Target, an XRE family transcriptional regulator: MSETMGSRIKEVRKSLKMKQNELADAVGVNYTMISLYESNKREPSRETVENIARVTNVSADYIMGLSKHKTFDKETSKKIIDDVEDIMKRINQLPADKREKIINMINDL

Starting design, a 76-residue minibinder: MVEEIKRLIREIIKILEKIIKKTKSGEIRRFAITARAQLQNPLNNIPDTIPEEEAKKEIRKLKKLRRLLKELYKLV

The two are predicted to dock like this:
């Protein structure tokens, strides 16, 4: 029952009902990198571990095996509310900005 | 009260999934994927009982979040 960093990443991802490509997308890595991390064929950088922790709301210490306790941020709902309010504020403020945002979304594909 | 919290979170996750499918914005999709992931933690880890006052506060926040996400869905 020895745990590796890769197995902890996989357990956290599965507990959050995330697909590997969804985690990769949110963290900003190639979709195959999550598979390599989870199978222990590649070790994620410190920055990647911190990004996984941020996205999953689990401490980096837990992911690295330095702590057995996941942290739970009681302010999760408030942070999500703040983010969505900020998004909606930007959508509603500028017609020209809204038009450019749509163009940028097309260009990003 | 905990069951109401869980029910609200499940509803919010469904709305987030709809936003993920509908939006053409990378920023909004990334927000929604991240929010969905972060809300799984309380769904999985909330104690069976919590102080009544704490539960009421969380329910109010979740109802506000549900309302905001329904509005975002209309905009995407």
């Amino acid at each position: 029952m020895s745990e590796t960093m890769g197995s902890r990443i996989k357990e956290v991802r599965k507990s959050l009902k995330m697909k590997q490509n969804e985690l990769a997308d949110a963290v900003g890595v190639n979709y195959t990198m999550i598979s390599l991390y989870e199978s222990n064929k590649r070790e994620p950088s410190r920055e990647t571990v911190e990004n996984i922790a941020r996205v999953t709301n689990v401490s980096a210490d837990y992911i690295m095996g330095l702590s057995k306790h996941k942290t739970f941020d009681k302010e999760t709902s408030k942070k999500i509310i703040d983010d969505v309010e900020d998004i909606m504020k930007r959508i509603n403020q500028l017609p020209a900005d809204k038009r450019e945002k749509i163009i940028n979304m097309i260009n990003d594909l | 009260m905990v069951e109401e919290i869980k029910r609200l979170i499940r509803e919010i996750i469904k709305i987030l999934e709809k936003i993920i499918k509908k939006t053409k914005s990378g920023e909004i999709r990334r927000f929604a994927i991240t929010a969905r992931a972060q809300l799984q933690n309380p769904l999985n880890n909330i104690p069976d009982t919590i102080p009544e006052e704490e539960a009421k506060k969380e329910i109010r926040k979740l109802k506000k979040l549900r309302r905001l996400l329904k509005e975002l869905y209309k905009l995407v």

The site was largely helical. The binder's second and third helices covered a hydrophobic stretch of the target formed by Ile80, Ile81, Val84, Ile87 and Met88, bordered by Glu85 and Arg90. The second helix also reached target Leu16, Met18, Glu22 and Ala26 and hydrogen-bonded to the target backbone at Ser15, Arg54, Thr56 and Asn57. All structures and binding outcomes described here were computed, and none was measured. Each step was applied to the baseline, meaning the best design up to that point, and compared with it.

The first step was Ile33Leu, in the second helix, where the isoleucine had rested against target Glu22. The variant ranked far higher and became the baseline. Leu33 kept the Glu22 contact and also reached target Asp25, while binder Asn41 came against target Phe72. Leucine branches farther from the backbone than isoleucine, which probably suited both the helix and the shape of this surface.

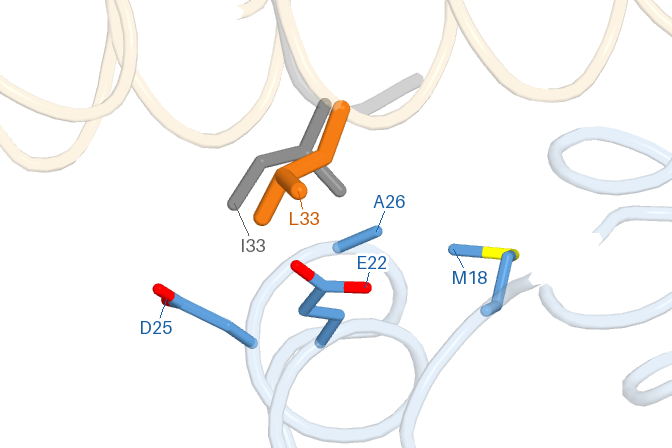
Ile33Leu beside target Met18, Glu22, Asp25 and Ala26, with the old side chain in gray, the new one in orange and target residues in blue. Only one of the repeated predictions is pictured each time, with dashes for its possible hydrogen bonds; the text follows the consensus of the predictions, so the two can differ.

Asn41Ile + Asn44Ser altered the far end of the same helix. Asn41 had hydrogen-bonded to the backbone of target Thr56 and touched Phe72, and Asn44 had bonded to the backbone of target Ser15. The pair was predicted to destabilize the complex and was dropped. Ile41 lay against target Leu16, Asn57 and Phe72, whereas Ser44 had no lasting partner. Nonpolar contact apparently did not repay the lost hydrogen bonds, although the cost could not be assigned to either substitution.

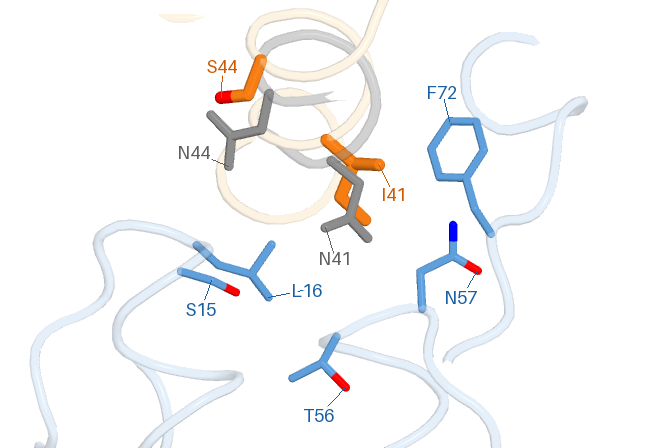
Asn41Ile + Asn44Ser with target Ser15, Leu16, Thr56, Asn57 and Phe72.

Ile46Met changed a loop residue that had no consistent contact with the target. By the model, this design was more likely to bind, and it was carried forward. Met46 did not engage the target either, so the contacts did not explain the gain.

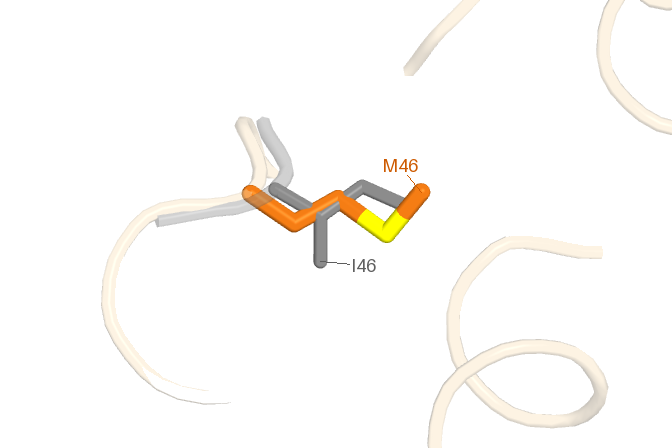
Ile46Met, with no target residue near enough to be drawn.

Phe31Tyr added a hydroxyl to a second-helix ring that sat among target Ile80, Asp83, Val84 and Ile87. The result was inferior by the score, and phenylalanine stayed. Tyr31 kept those neighbors and formed a hydrogen bond to the Ile80 backbone. That bond may have been too little compensation for drawing a polar group out of water into mostly hydrophobic surroundings.

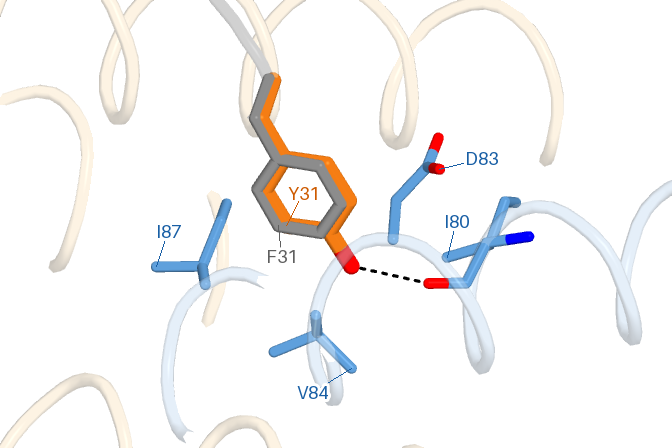
Phe31Tyr among target Ile80, Asp83, Val84 and Ile87.

Near the start of the second helix, Glu27Tyr replaced the salt-bridge partner of target Arg90. The ranking was essentially unchanged, so the baseline stood. Tyr27 leaned on target Ile87 and Ile106, and its backbone hydrogen-bonded to Asn107. These interactions may have roughly offset the loss of the charge pair.

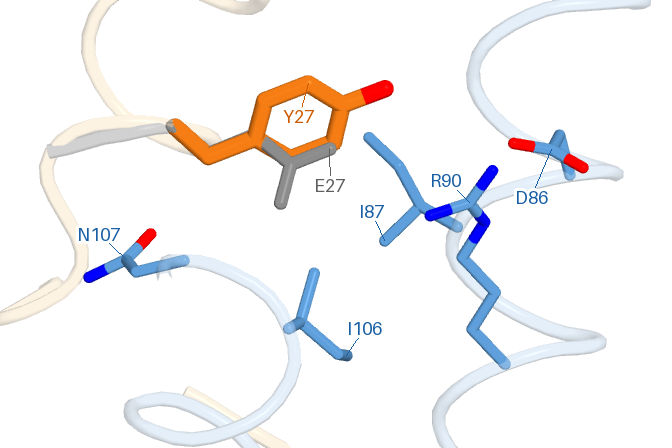
Glu27Tyr with target Asp86, Ile87, Arg90, Ile106 and Asn107.

The next step, Ile28Gln + Arg30Trp, also fell in the second helix, where Ile28 had contacted target Ile87 and Arg30 had lain along target Asp25 and Ala26. This variant was far less likely to bind, by the model, and was discarded. It could not be placed reliably on the target, leaving no new contacts to interpret. A polar amide facing Ile87 and a bulky ring replacing a positive charge near Asp25 were both plausible causes.

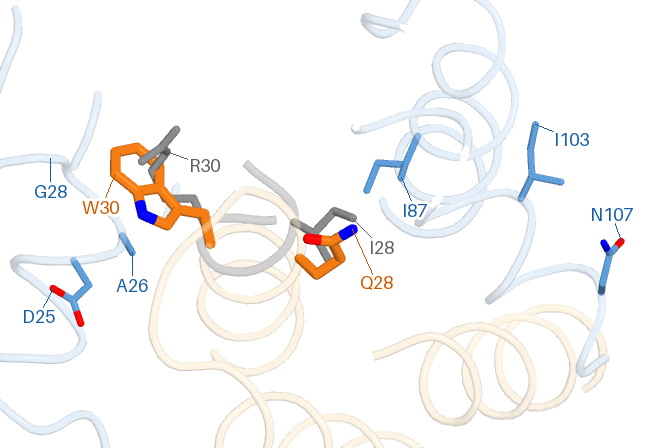
Ile28Gln + Arg30Trp with target Asp25, Ala26, Gly28, Ile87, Ile103 and Asn107.

Leu33Arg put a positive charge where leucine had touched target Glu22 and Asp25. The design was expected to be a much weaker binder, and leucine was retained. Arg33 did form a salt bridge with Glu22, but binder Arg36 lost its own bridge to that residue. Binder Ala37 also left target Met18, and binder Asn41 lost its bond to the target Thr56 backbone. The new arginine seemed to compete for a partner already in use and to unsettle its neighbors.

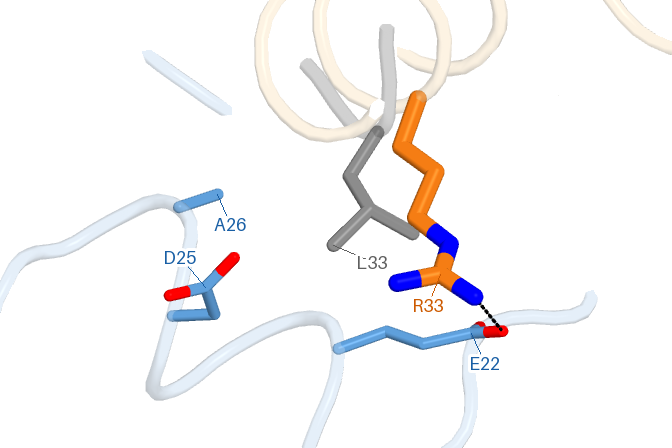
Leu33Arg facing target Glu22, Asp25 and Ala26.

In the middle of the second helix, Gln38Ile replaced a residue that hydrogen-bonded to the backbone of target Arg54 and touched Asn57. The variant ranked far lower and was not kept. No trustworthy bound arrangement emerged. Because an isoleucine side chain cannot form hydrogen bonds, the result suggested that the glutamine helped anchor the helix, although a poor fit of the branched side chain was also possible.

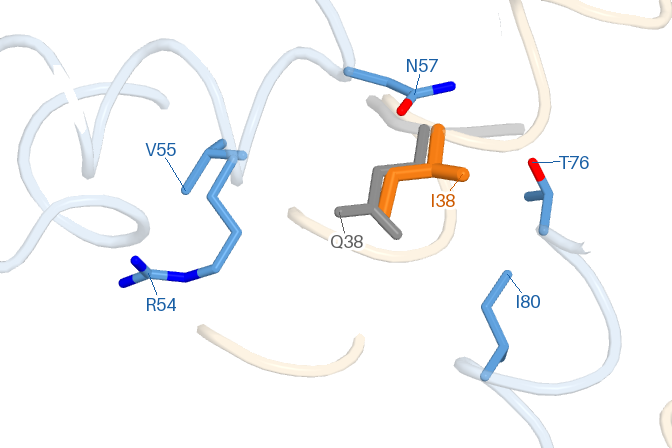
Gln38Ile with target Arg54, Val55, Asn57, Thr76 and Ile80.

Asn45Tyr + Leu65Ala involved both interface helices. Asn45, in the second, had touched target Phe72, and Leu65, in the third, had covered target Ile80 and Ile81. Together the substitutions were predicted to destabilize the complex, and neither was adopted. Tyr45 still met Phe72, but Ala65 hardly reached the isoleucines, and the bond from binder Asn41 to target Thr56 disappeared. Lost hydrophobic packing was a likely cause, though a contribution from the tyrosine could not be excluded.

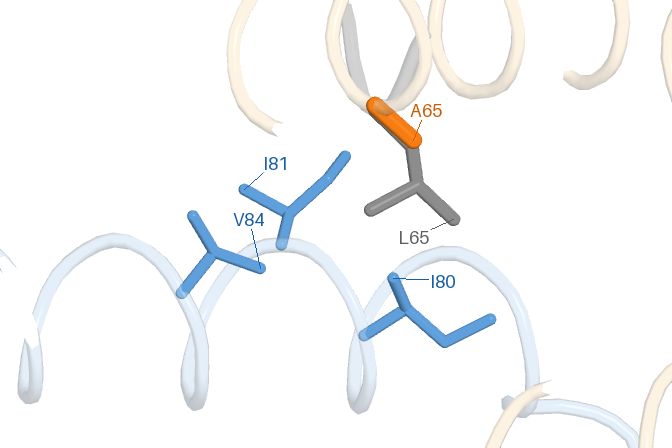
Leu65Ala opposite target Ile80, Ile81 and Val84.

Thr23Val + Lys61Arg changed a loop threonine with no regular target contact and a third-helix lysine that rested on target Ser77. The combination was superior by the score, and both substitutions entered the baseline. Val23 only grazed target Asn107, whereas Arg61 formed a salt bridge with target Glu75 and lay against Lys78 and Ile81. Elsewhere, binder Arg29 paired with target Asp25. The longer reach of Arg61 offered a reasonable explanation, but neither substitution was tested alone.

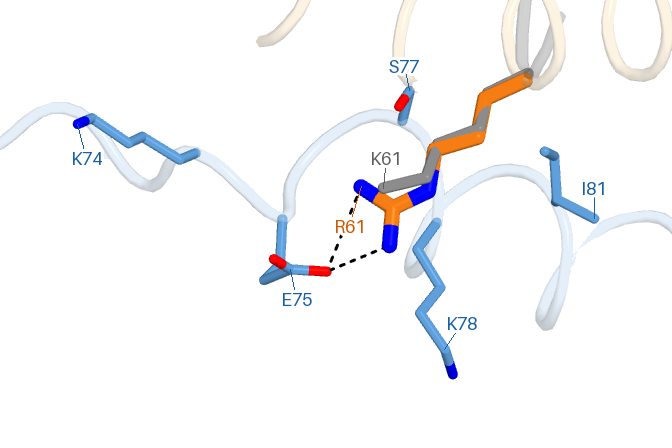
Lys61Arg with target Lys74, Glu75, Ser77, Lys78 and Ile81.

Leu33Ile restored the starting residue at a position where leucine by then contacted target Glu22 and Ala26. The reversion ranked lower and was set aside. Ile33 touched only Glu22, and binder Gln40 lost contact with target Lys17. This agreed with the first step and supported the inference that leucine covered the patch better than its isomer.

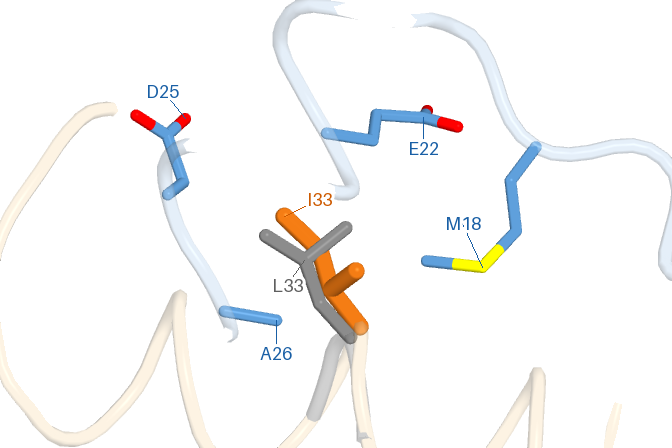
Leu33Ile beside target Met18, Glu22, Asp25 and Ala26.

Ala35Met lengthened a second-helix side chain that faced target Ile80. The variant was expected to be a weaker binder, so alanine remained. Met35 reached target Val84 as well as Ile80, but binder Phe31 lost its contact with Ile80 and binder Ile28 parted from target Ile87. The larger residue probably crowded a region that was already filled.

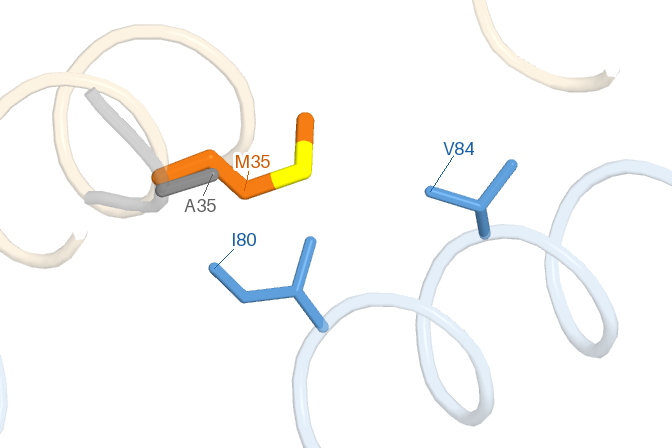
Ala35Met against target Ile80 and Val84.

Pro42Lys replaced a proline, late in the second helix, that had sat against target Phe72. The substitution was predicted to stabilize the complex and joined the baseline. Lys42 itself merely brushed target Ser77. However, binder Asn41 gained contact with target Leu16 and a bond to the Asn57 backbone, and the backbone of binder Ile28 bonded to target Asn107, while binder Arg61 lost its bridge to target Glu75. Proline lacks the amide hydrogen used in helical bonding, so its removal may have let the helix settle more favorably.

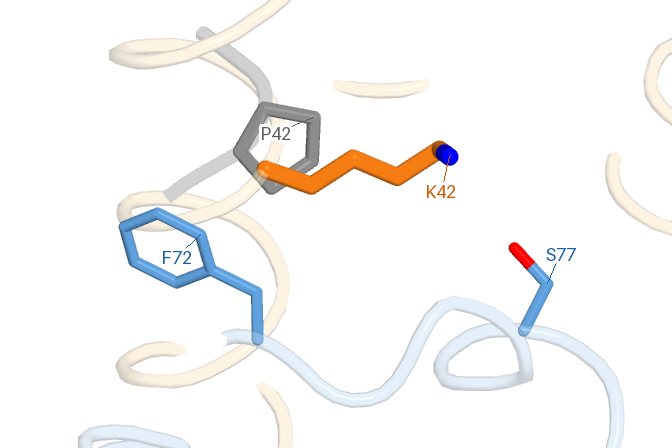
Pro42Lys near target Phe72 and Ser77.

In the loop before the second helix, Ser25Asn exchanged a residue in only marginal contact with target Asn107. By the model, binding was about as likely as before, and serine was left in place. Asn25 was equally peripheral, consistent with a position that contributed little to the interface.

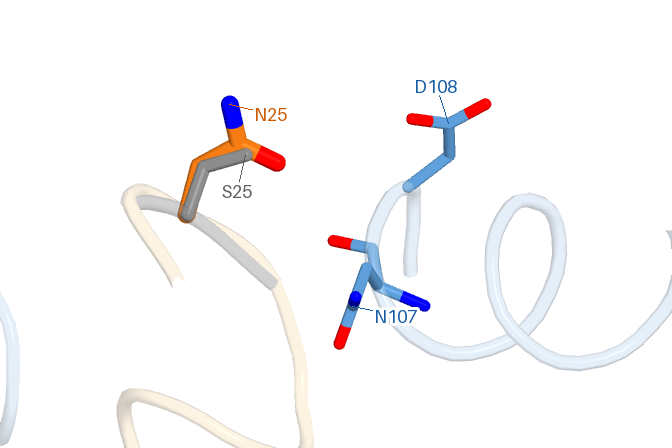
Ser25Asn near target Asn107 and Asp108.

Leu68Ile altered a third-helix residue lying against target Val84 and Glu85. The two designs were about level by the score, and the baseline was unchanged. Ile68 kept both contacts, although binder Leu69 no longer touched Val84. The position appeared tolerant of either branching pattern.

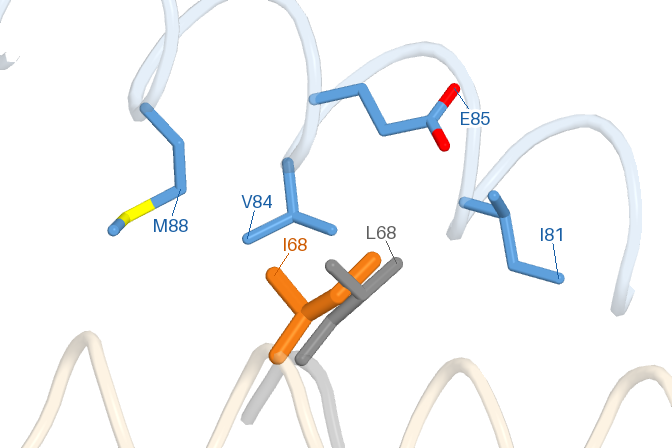
Leu68Ile with target Ile81, Val84, Glu85 and Met88.

Leu33Ala shortened the side chain that spanned target Glu22 and Ala26. It was predicted to destabilize the complex greatly and was rejected. Ala33 made no persistent target contact, the bridge from binder Arg36 to Glu22 vanished, and binder Gln40 left target Lys17. New contacts from binder Met46 and Pro47 to target Phe72 did not compensate. Leucine thus seemed both to fill this space and to support the neighboring salt bridge.

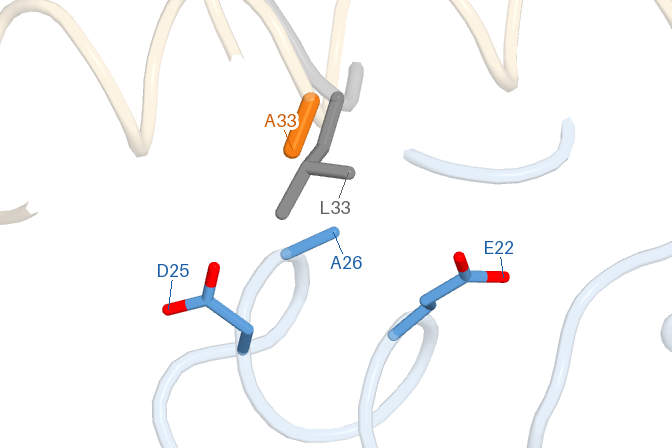
Leu33Ala facing target Glu22, Asp25 and Ala26.

Phe31Ser removed the ring that contacted target Ile80, Asp83, Val84 and Ile87. The variant ranked about the same as the baseline and was not adopted. Ser31 retained only a faint contact with Ile87, so the contacts did not account for the tolerance. Taken with the tyrosine result, this suggested that the ring added less than its position implied, and that extra bulk was harder to accommodate than a gap.

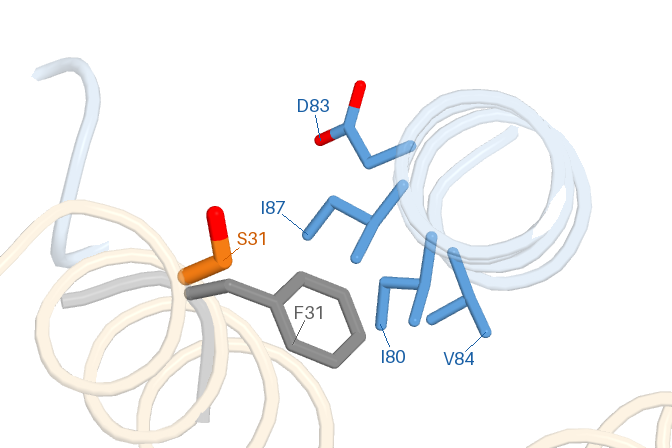
Phe31Ser among target Ile80, Asp83, Val84 and Ile87.

Leu68Val trimmed the third-helix leucine that touched target Val84 and Glu85. The design was expected to bind about as strongly as the baseline, which was kept. Val68 contacted only Val84, and binder Leu69 again lost that same target residue. A smaller aliphatic side chain appeared sufficient here.

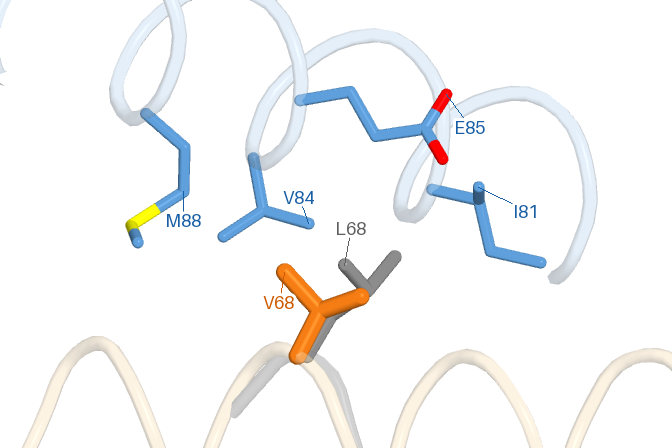
Leu68Val with target Ile81, Val84, Glu85 and Met88.

The best design overall carried Thr23Val + Ile33Leu + Pro42Lys + Ile46Met + Lys61Arg. It ranked far higher than the starting design, and its interface was predicted with confidence.

Final design: MVEEIKRLIREIIKILEKIIKKVKSGEIRRFALTARAQLQNKLNNMPDTIPEEEAKKEIRRLKKLRRLLKELYKLV

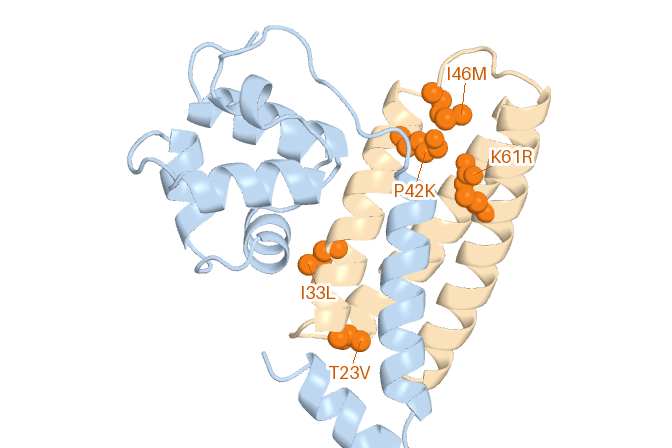
The final complex, with the target in pale blue, the binder in pale orange and side chains that differ from the start as orange spheres.

The predictions favored a binder that combined hydrophobic cover of the target helix from Ile80 to Met88 with hydrogen bonds to the target backbone. The clearest preferences were binder Leu33 against target Glu22 and Ala26, where isoleucine, arginine and alanine all ranked lower, and binder Gln38 at the target Arg54 backbone. Paired substitutions gave less direct support to amides at binder positions 41 and 44, hydrophobic side chains at 28 and 65, and Arg61 together with Val23. Lysine was preferred to proline at 42 and methionine to isoleucine at 46, although neither made substantial target contact. Positions 25, 27 and 68 tolerated the alternatives tried, and position 31 accepted serine but not tyrosine. The predictions argued against adding bulk at position 35, replacing backbone-bonding amides with nonpolar groups, and disturbing the salt bridge between binder Arg36 and target Glu22.